# Side-chain changes in a minibinder against a Ruegeria CHAP domain-containing protein

Target sequence: MALQEVSKKRARGQRVWCVPYARDLSGIEIRGNAKDWWGRAQQVFERGKEPVVGAVMSFRATRGMPLGHVAVVSDILTNREVIVNHANWHRNKVSLKMGVKDVSKNNDWTLVRVESQPGRYGNPYPVNGFIYPAVDE

Starting binder sequence: RTLRELFREFLRGARPARRTGSAAAKRAARAAFENFKRFFESKLEELRRSGSPEEAREFERRGRRILRMMERLLEVIEAQ

In silico complex, binder last:
């Protein structure tokens, strides 16, 4: 379980990162920095613009977030709102049930705001889309 | 590979259905889901006949996870 792995890391004084957490939680076995997941997924996993529970939301790298970010969709609330579970959005912490709001013009999830504090959505972040679990093994 | 193609068809219908509420897109997404489910159950039955219970069990677990994901998105789409 992804939370069990986080507990083991904390007991050893090790840092928690978004990529290993997303991998453990989603079962989508991609390695490397979060910013590289979108490209690496293309040949092995399905990608798309639709939020689906269990999919990985792939954030693009920015100046303030140069390695990108990944989060796992845990629920879909409305046409423009999902809940994610992810790590290291707040440094070295696991965040469960964090809201994410699609603020893109065309409702294509290319730009989102994240509920960084309870009830408060932060600055917009660019998103590539969603990486889905393997369908046919 | 056919399951993968049906999943892609589902996503293609789901996108306009979610974004615009198009009744035609909603029907297309539902149809792709029903086709996926039908094909999945057919393949599962075939695997059960192969005499590999562990393979069939794993295939079922993964496929039902995908079905639940598709169902959840359809619920959101069809409620709008």
């Amino acid at each position: 379980m992804a939370l069990q792995e986080v507990s083991k890391k904390r007991a050893r004084g090790q840092r928690v990162w978004c990529v290993p957490y997303a991998r453990d939680l989603s079962g989508i076995e991609i390695r490397g920095n979060a910013k590289d997941w979108w490209g690496r997924a293309q040949q092995v996993f399905e990608r798309g613009k639709e939020p689906v529970v269990g999919a990985v939301m792939s954030f693009r790298a920015t100046r303030g977030m140069p390695l990108g970010h990944v989060a796992v969709v845990s629920d879909i609330l409305t046409n423009r709102e999902v809940i994610v579970n992810h790590a290291n959005w707040h440094r070295n912490k696991v965040s469960l049930k964090m809201g994410v709001k699609d603020v893109s013009k065309n409702n294509d999830w290319t730009l989102v705001r994240v509920e960084s504090q309870p009830g408060r959505y932060g600055n917009p972040y660019p998103v590539n889309g969603f990486i889905y679990p393997a369908v046919d093994e | 590979r056919t399951l993968r193609e049906l999943f892609r068809e589902f996503l293609r219908g789901a996108r306009p259905a979610r974004r615009t509420g198009s009744a035609a897109a909603k029907r297309a997404a539902r149809a792709a889901f029903e086709n996926f489910k039908r094909f999945f159950e057919s393949k599962l039955e075939e695997l059960r006949r192969s005499g590999s219970p562990e393979e069939a069990r794993e295939f079922e677990r993964r496929g039902r996870r995908i079905l639940r994901m598709m169902e959840r998105l359809l619920e959101v789409i069809e409620a709008q």

The target is a CHAP domain-containing protein from Ruegeria, possibly a single domain of it, and the binder is an 80-residue, three-helix minibinder. The site consists mostly of target loops, with a strand contributing D75, I76 and T78. It combines acidic residues (E46, E50, D75, D136) with nonpolar and aromatic ones (P51, V52, V53, Y132, V135).

All structures and binding outcomes here are predictions, with no measured affinity behind them. Each variant is made from, and compared with, the best design so far, called the baseline. Changes always refer to the binder.

## 1. R18Q

R18, in helix 1, forms a salt bridge with target E50, rests against P51 and hydrogen bonds to N79 and N107. The predicted effect of R18Q is negative, and the starting design remains the baseline. No reliable binding mode emerges. Glutamine can still hydrogen bond, but it is shorter and uncharged, so it probably cannot serve all these partners at once.

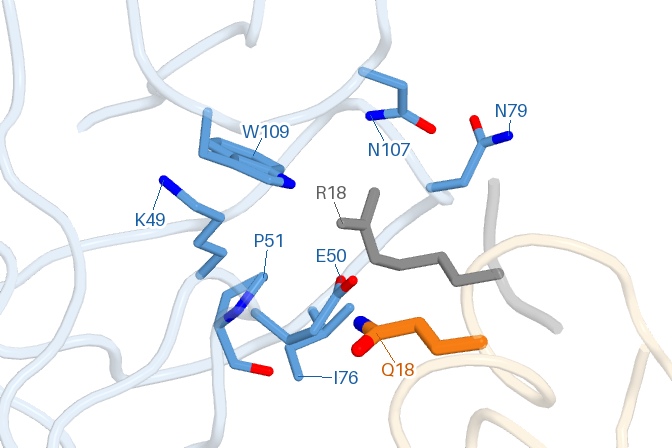
R18Q is shown near target E50, P51, N79 and N107, with the old side chain in gray, the new one in orange and target residues in blue. Only one of the repeated predictions is pictured each time, with dashes for its possible hydrogen bonds; the discussion ignores those that don't recur across predictions.

## 2. L73R

L73, in helix 3, lightly touches target E50, P51, V52 and I76. L73R comes out behind in the prediction, with no dependable placement on the target. Although E50 offers an opposite charge, the other neighbors are nonpolar and probably suit leucine better.

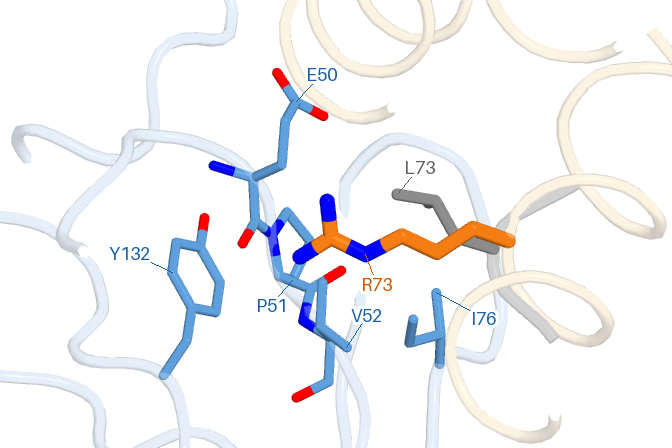
L73R is overlaid on the baseline pose near target E50, P51, V52 and I76.

## 3. L11N, R18I and L73Y

L11, in helix 1, lies against target Y132, while R18 holds its polar network around E50 and L73 skims P51 and I76. Together, the three changes have a negative predicted effect and leave the pose uncertain. Isoleucine cannot make arginine's side-chain bonds, which may be explanation enough, but the individual contributions cannot be separated.

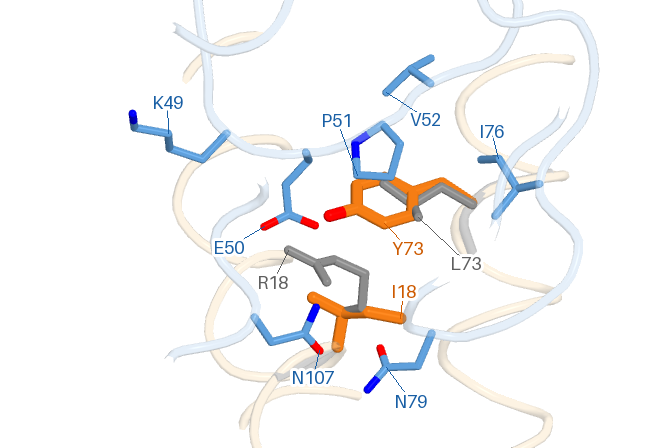
R18I and L73Y are overlaid on the baseline pose near target E50, P51, I76 and N79.

## 4. L11Y

This change puts an aromatic ring where L11 meets target Y132. The variant falls behind in the prediction and has no well-defined pose. Two tyrosines can stack in principle, but this spot may favor a compact, nonpolar side chain.

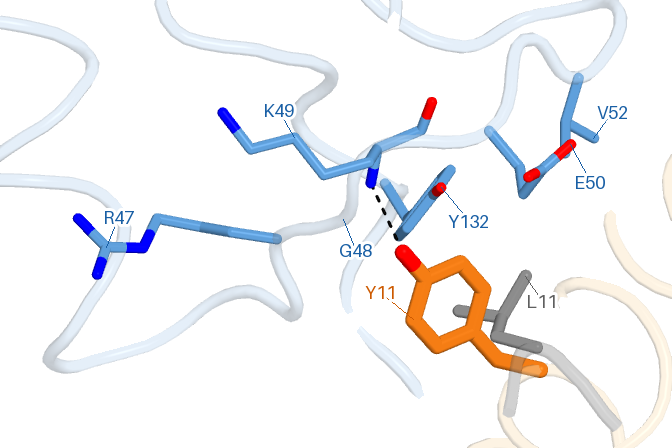
L11Y is shown near target K49, E50, V52 and Y132.

## 5. A14G

A14, in helix 1, only grazes target E50. Removing its methyl group has a negative predicted effect, and the binder cannot be placed reliably. So faint a contact hardly explains the result. Glycine may instead loosen the helix just ahead of R15 and R18.

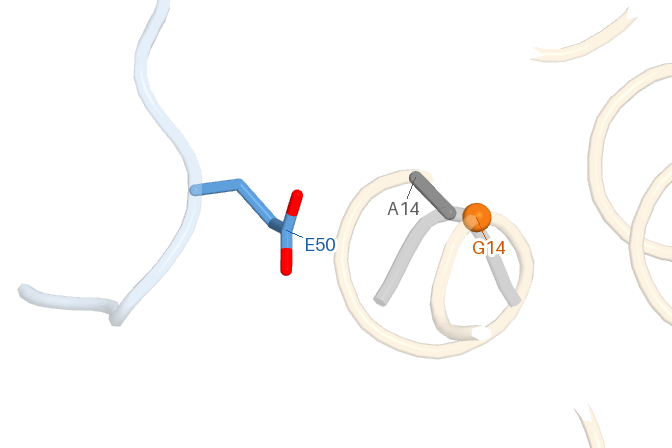
A14G is overlaid on the baseline pose beside target E50.

## 6. R15N

R15, in helix 1, lies against target K49 and E50 without forming a salt bridge. R15N comes out ahead in the prediction and becomes the baseline.

N15 hydrogen bonds to target E50 and still packs against it. Binder L11 now also reaches E50, and binder R65 meets target P133. The gain plausibly comes from replacing simple packing with a specific polar bond.

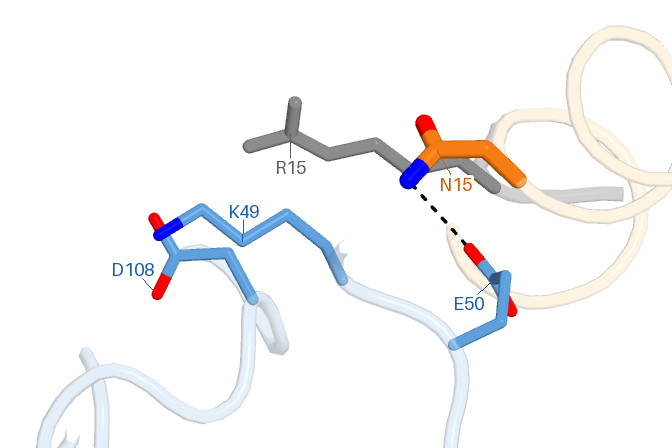
R15N is shown near target K49, E50 and D108.

## 7. F7V, R18F and R61F

F7, in helix 1, spans target E46, Y132 and V135. R18 binds E50, N79 and N107, while R61, in helix 3, has no lasting target contact. The predicted effect of the three changes is strongly negative, and no credible pose remains. Valine offers less packing surface and phenylalanine cannot replace arginine's polar bonds, so helix 1 may lose two anchors at once.

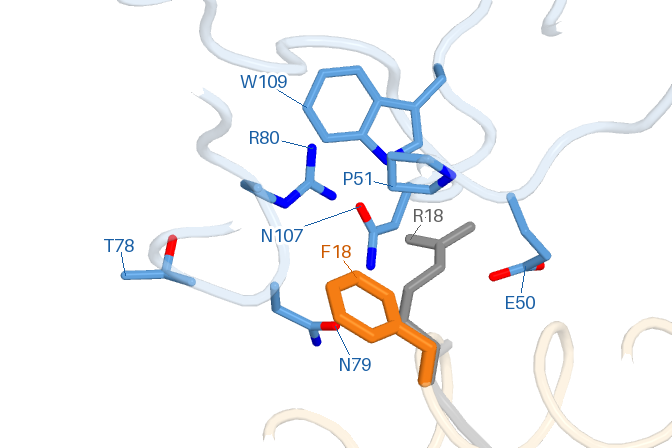
R18F is overlaid on the baseline pose near target E50, P51, N79 and N107.

## 8. M69G

M69, in helix 3, packs against target V52 and P133. M69G comes out far ahead in the prediction and joins R15N in the baseline.

G69 only brushes target V52 and V53, but contacts shift elsewhere. Binder L3 gains target V135, V76 gains target T78, and R18 adds a hydrogen bond to the target K49 backbone. Meanwhile, binder R4 loses a salt bridge to target E137, and F59 and R62 lose their packing and salt bridge, respectively, with target D136. Glycine usually destabilizes helices, but removing bulk here may let the binder settle more favorably.

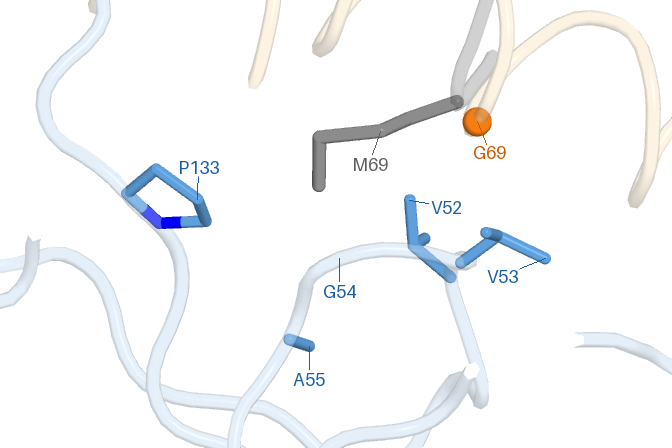
M69G is shown near target V52, V53 and P133.

## 9. R18E

This change reverses the charge of R18, which pairs with target E50 and hydrogen bonds to K49, N79 and N107. The predicted effect is strongly negative, with no trustworthy pose. Glutamate would be expected to repel E50, and its side chain cannot donate hydrogen bonds to backbone carbonyls.

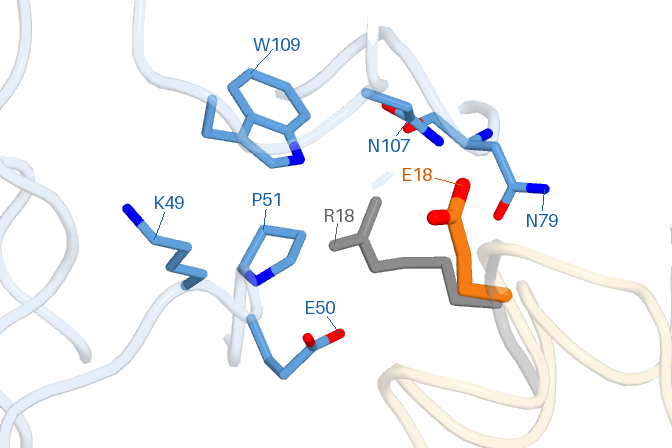
R18E is overlaid on the baseline pose near target K49, E50, N79 and N107.

## 10. R8E, F10W and R62A

In helix 1, R8 forms a salt bridge with target E46 and F10 just reaches V52. In helix 3, R62 skims target A134, D136 and E137. The combination comes out behind in the prediction.

W10 packs against target V52, A62 has no steady contact, and E8 sits close to the like charge of target E46. Repulsion may outweigh the added packing, although no change is tested alone.

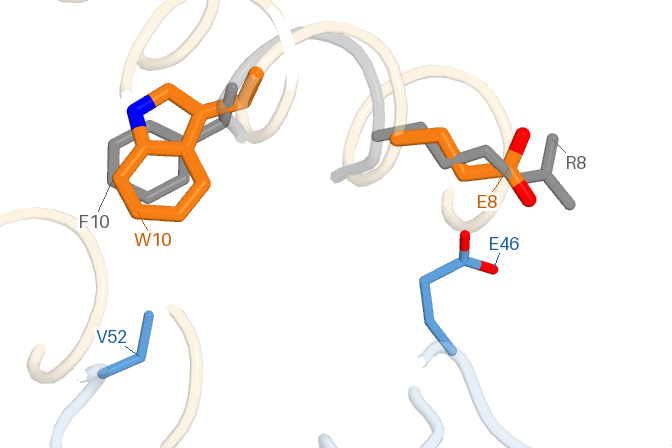
R8E and F10W are shown with target E46 and V52.

## 11. L11K

L11 now packs against both target E50 and Y132. Lysine in its place comes out far behind in the prediction, leaving the pose unresolved. A possible salt bridge to E50 apparently does not compensate for losing leucine. As with tyrosine, a longer side chain with a polar tip seems a poor fit.

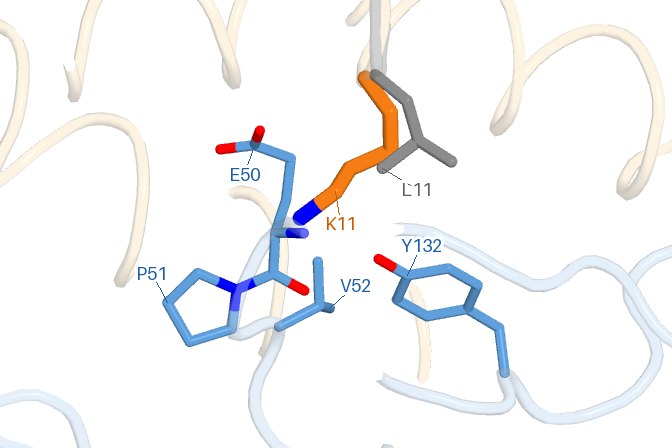
L11K is overlaid on the baseline pose near target E50, V52 and Y132.

## 12. F59Y

F59, in helix 3, makes no consistent target contact in this baseline. The predicted effect of F59Y is essentially neutral, and the change is not kept. Y59 also makes no consistent contact, so its added hydroxyl apparently finds no partner.

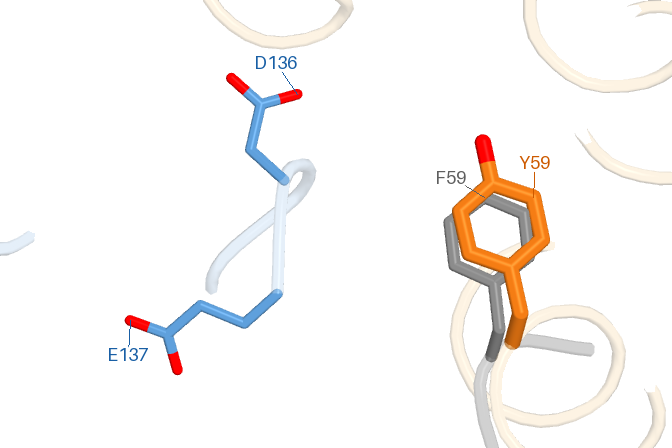
F59Y is shown with target D136 and E137.

## 13. R8K, R62E and R72K

R8 pairs with target E46, and R62 lies at the edge of D136 and E137. R72, in helix 3, packs against target V53 and I76, forms a salt bridge with D75 and hydrogen bonds to the I76 backbone. For this set, the predicted effect is strongly negative and the pose is uncertain.

Lysine keeps the charge but lacks arginine's broad hydrogen-bonding head, which may matter at position 72. E62 also brings negative charge toward an acidic stretch of the target. Either could contribute.

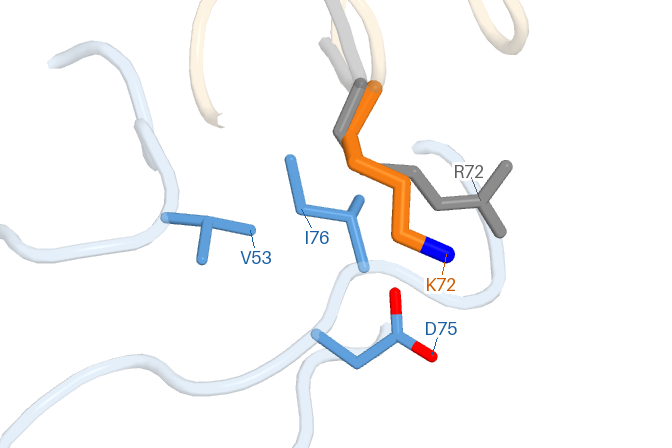
R72K is overlaid on the baseline pose near target V53, D75 and I76.

## 14. N15R, E55R and R61E

N15 hydrogen bonds to target E50, whereas E55 and R61, both in helix 3, have no steady target contacts. The predicted effect is positive, and all three changes enter the baseline alongside M69G.

The restored R15 now forms a salt bridge with target E50, packs against D108 and hydrogen bonds to the N106 and N107 backbones. R55 pairs with target E137, while E61 remains without a partner. Binder R4 gains contact with target D136, L47 reaches E137, and R18 adds a hydrogen bond to N79.

Both new salt bridges suit this acidic surface, but no single change can be credited. Arginine at position 15 does more here than in the starting design, suggesting that its value depends on how the binder sits.

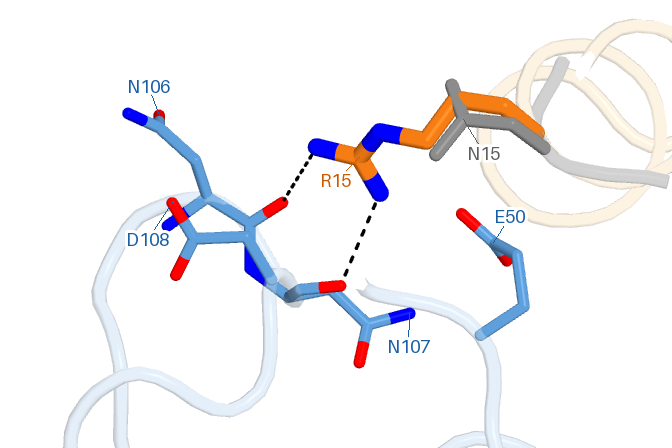
N15R is shown near target E50, N106, N107 and D108.

## 15. R8N

R8 packs against target E46 and forms a salt bridge with it. R8N comes out about level in the prediction, so the baseline keeps arginine. N8 hydrogen bonds to E46, and binder L3 gains contact with target D136. A neutral polar partner for E46 appears sufficient here, perhaps because binder R4 also pairs with that residue.

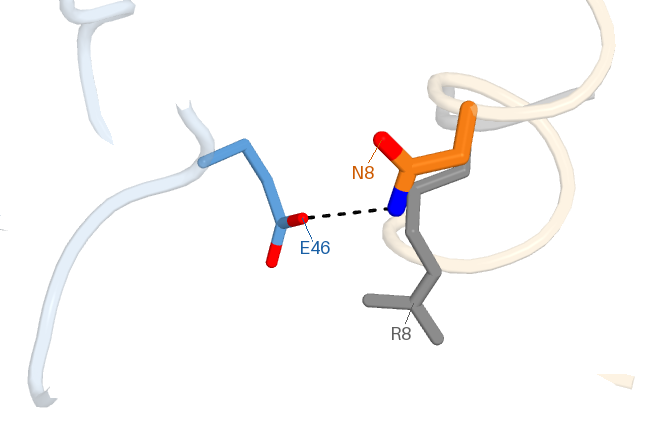
R8N is shown beside target E46.

## 16. R4I, R18M and R72L

These changes replace three arginines with nonpolar residues. R4, in helix 1, pairs with target E46 and packs against V135 and D136, while R18 pairs with E50 and R72 with D75. The variant comes out far behind in the prediction, without a reliable pose. None of the replacements can form salt bridges or side-chain hydrogen bonds like arginine's, a likely cause, though the share of each is unknown.

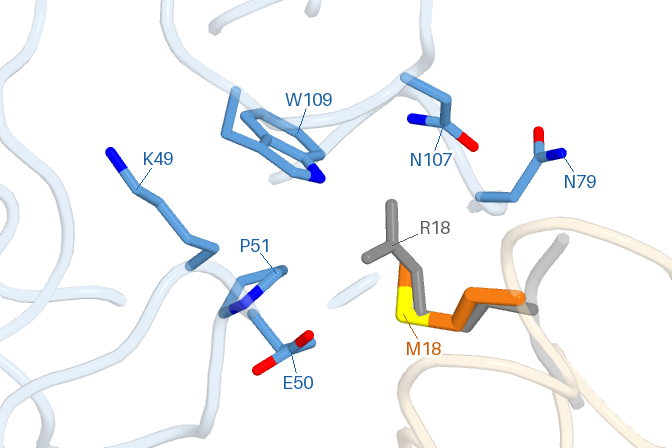
R18M is shown near target E50, P51, N79 and N107.

## 17. G69Y

G69 makes only slight contact with target V52 and V53. Introducing tyrosine has a strongly negative predicted effect, and no convincing pose is found. Glycine outperforms both methionine and tyrosine here, suggesting that helix 3 has little room for bulk against these valines.

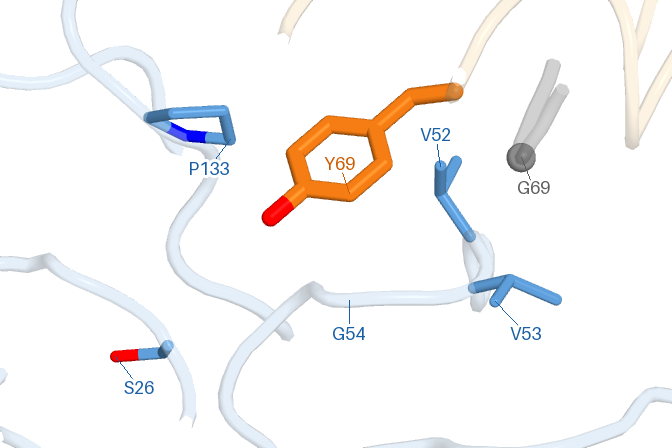
G69Y is shown near target V52, V53 and P133.

## 18. R8L, F36I and R55E

R8 pairs with target E46, F36 in helix 2 packs against V135, and R55 pairs with E137. This combination falls far behind in the prediction.

L8 still touches target E46 but makes no polar bond, and neither I36 nor E55 holds a target contact. Binder R4 also loses target V135 and D136, and F7 loses E46. The accumulated losses probably weaken this end of the interface, with no one change shown to be responsible.

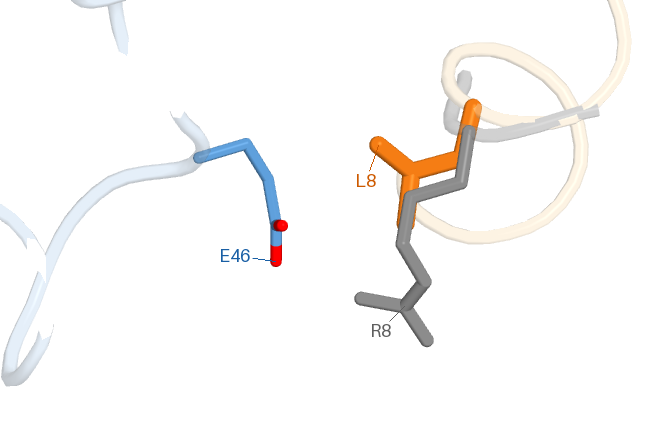
R8L is shown beside target E46.

## Final design and what the target favors

The best design is variant 14, which comes out far ahead of the start in the prediction and has a confidently modelled interface. It carries E55R, R61E and M69G, with position 15 back at its original arginine.

Final binder sequence: RTLRELFREFLRGARPARRTGSAAAKRAARAAFENFKRFFESKLEELRRSGSPERAREFEERGRRILRGMERLLEVIEAQ

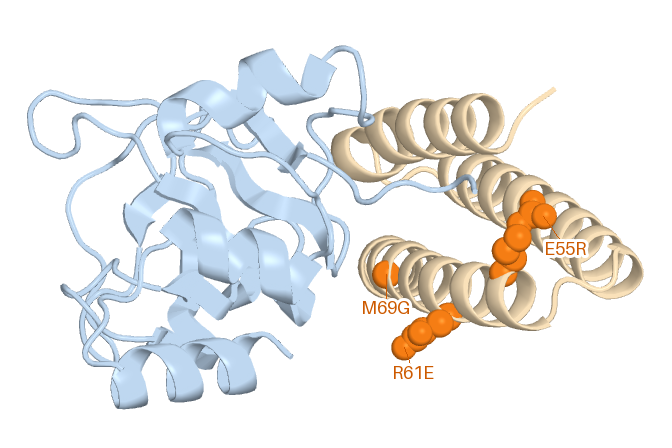
The final complex is shown with the target in pale blue, the binder in pale orange and the side chains that differ from the start as orange spheres.

The predictions favor arginines that meet the target's acidic residues. Binder R18 has the strongest support: it links target E50, N79 and N107, and every variant replacing it falls behind. Binder R72 pairs with target D75, R4 with E46 and R55 with E137, although these three are only tested in combinations. Position 15 can engage target E50 with asparagine or, in the final setting, arginine. Position 8 accepts either residue opposite target E46.

Between these polar anchors, the predictions favor close nonpolar packing: binder L11 against target Y132, L73 against P51 and I76, and, on less direct evidence, F7 and F36 against V135. Position 69 does best with glycine beside target V52 and V53, whereas position 14 does better with alanine than glycine.

The changes to avoid, on these predictions, are bulk at position 69, charged or large polar side chains at 11 and 73, loss of arginine at 18, and acidic residues facing target E50 or, probably, E46.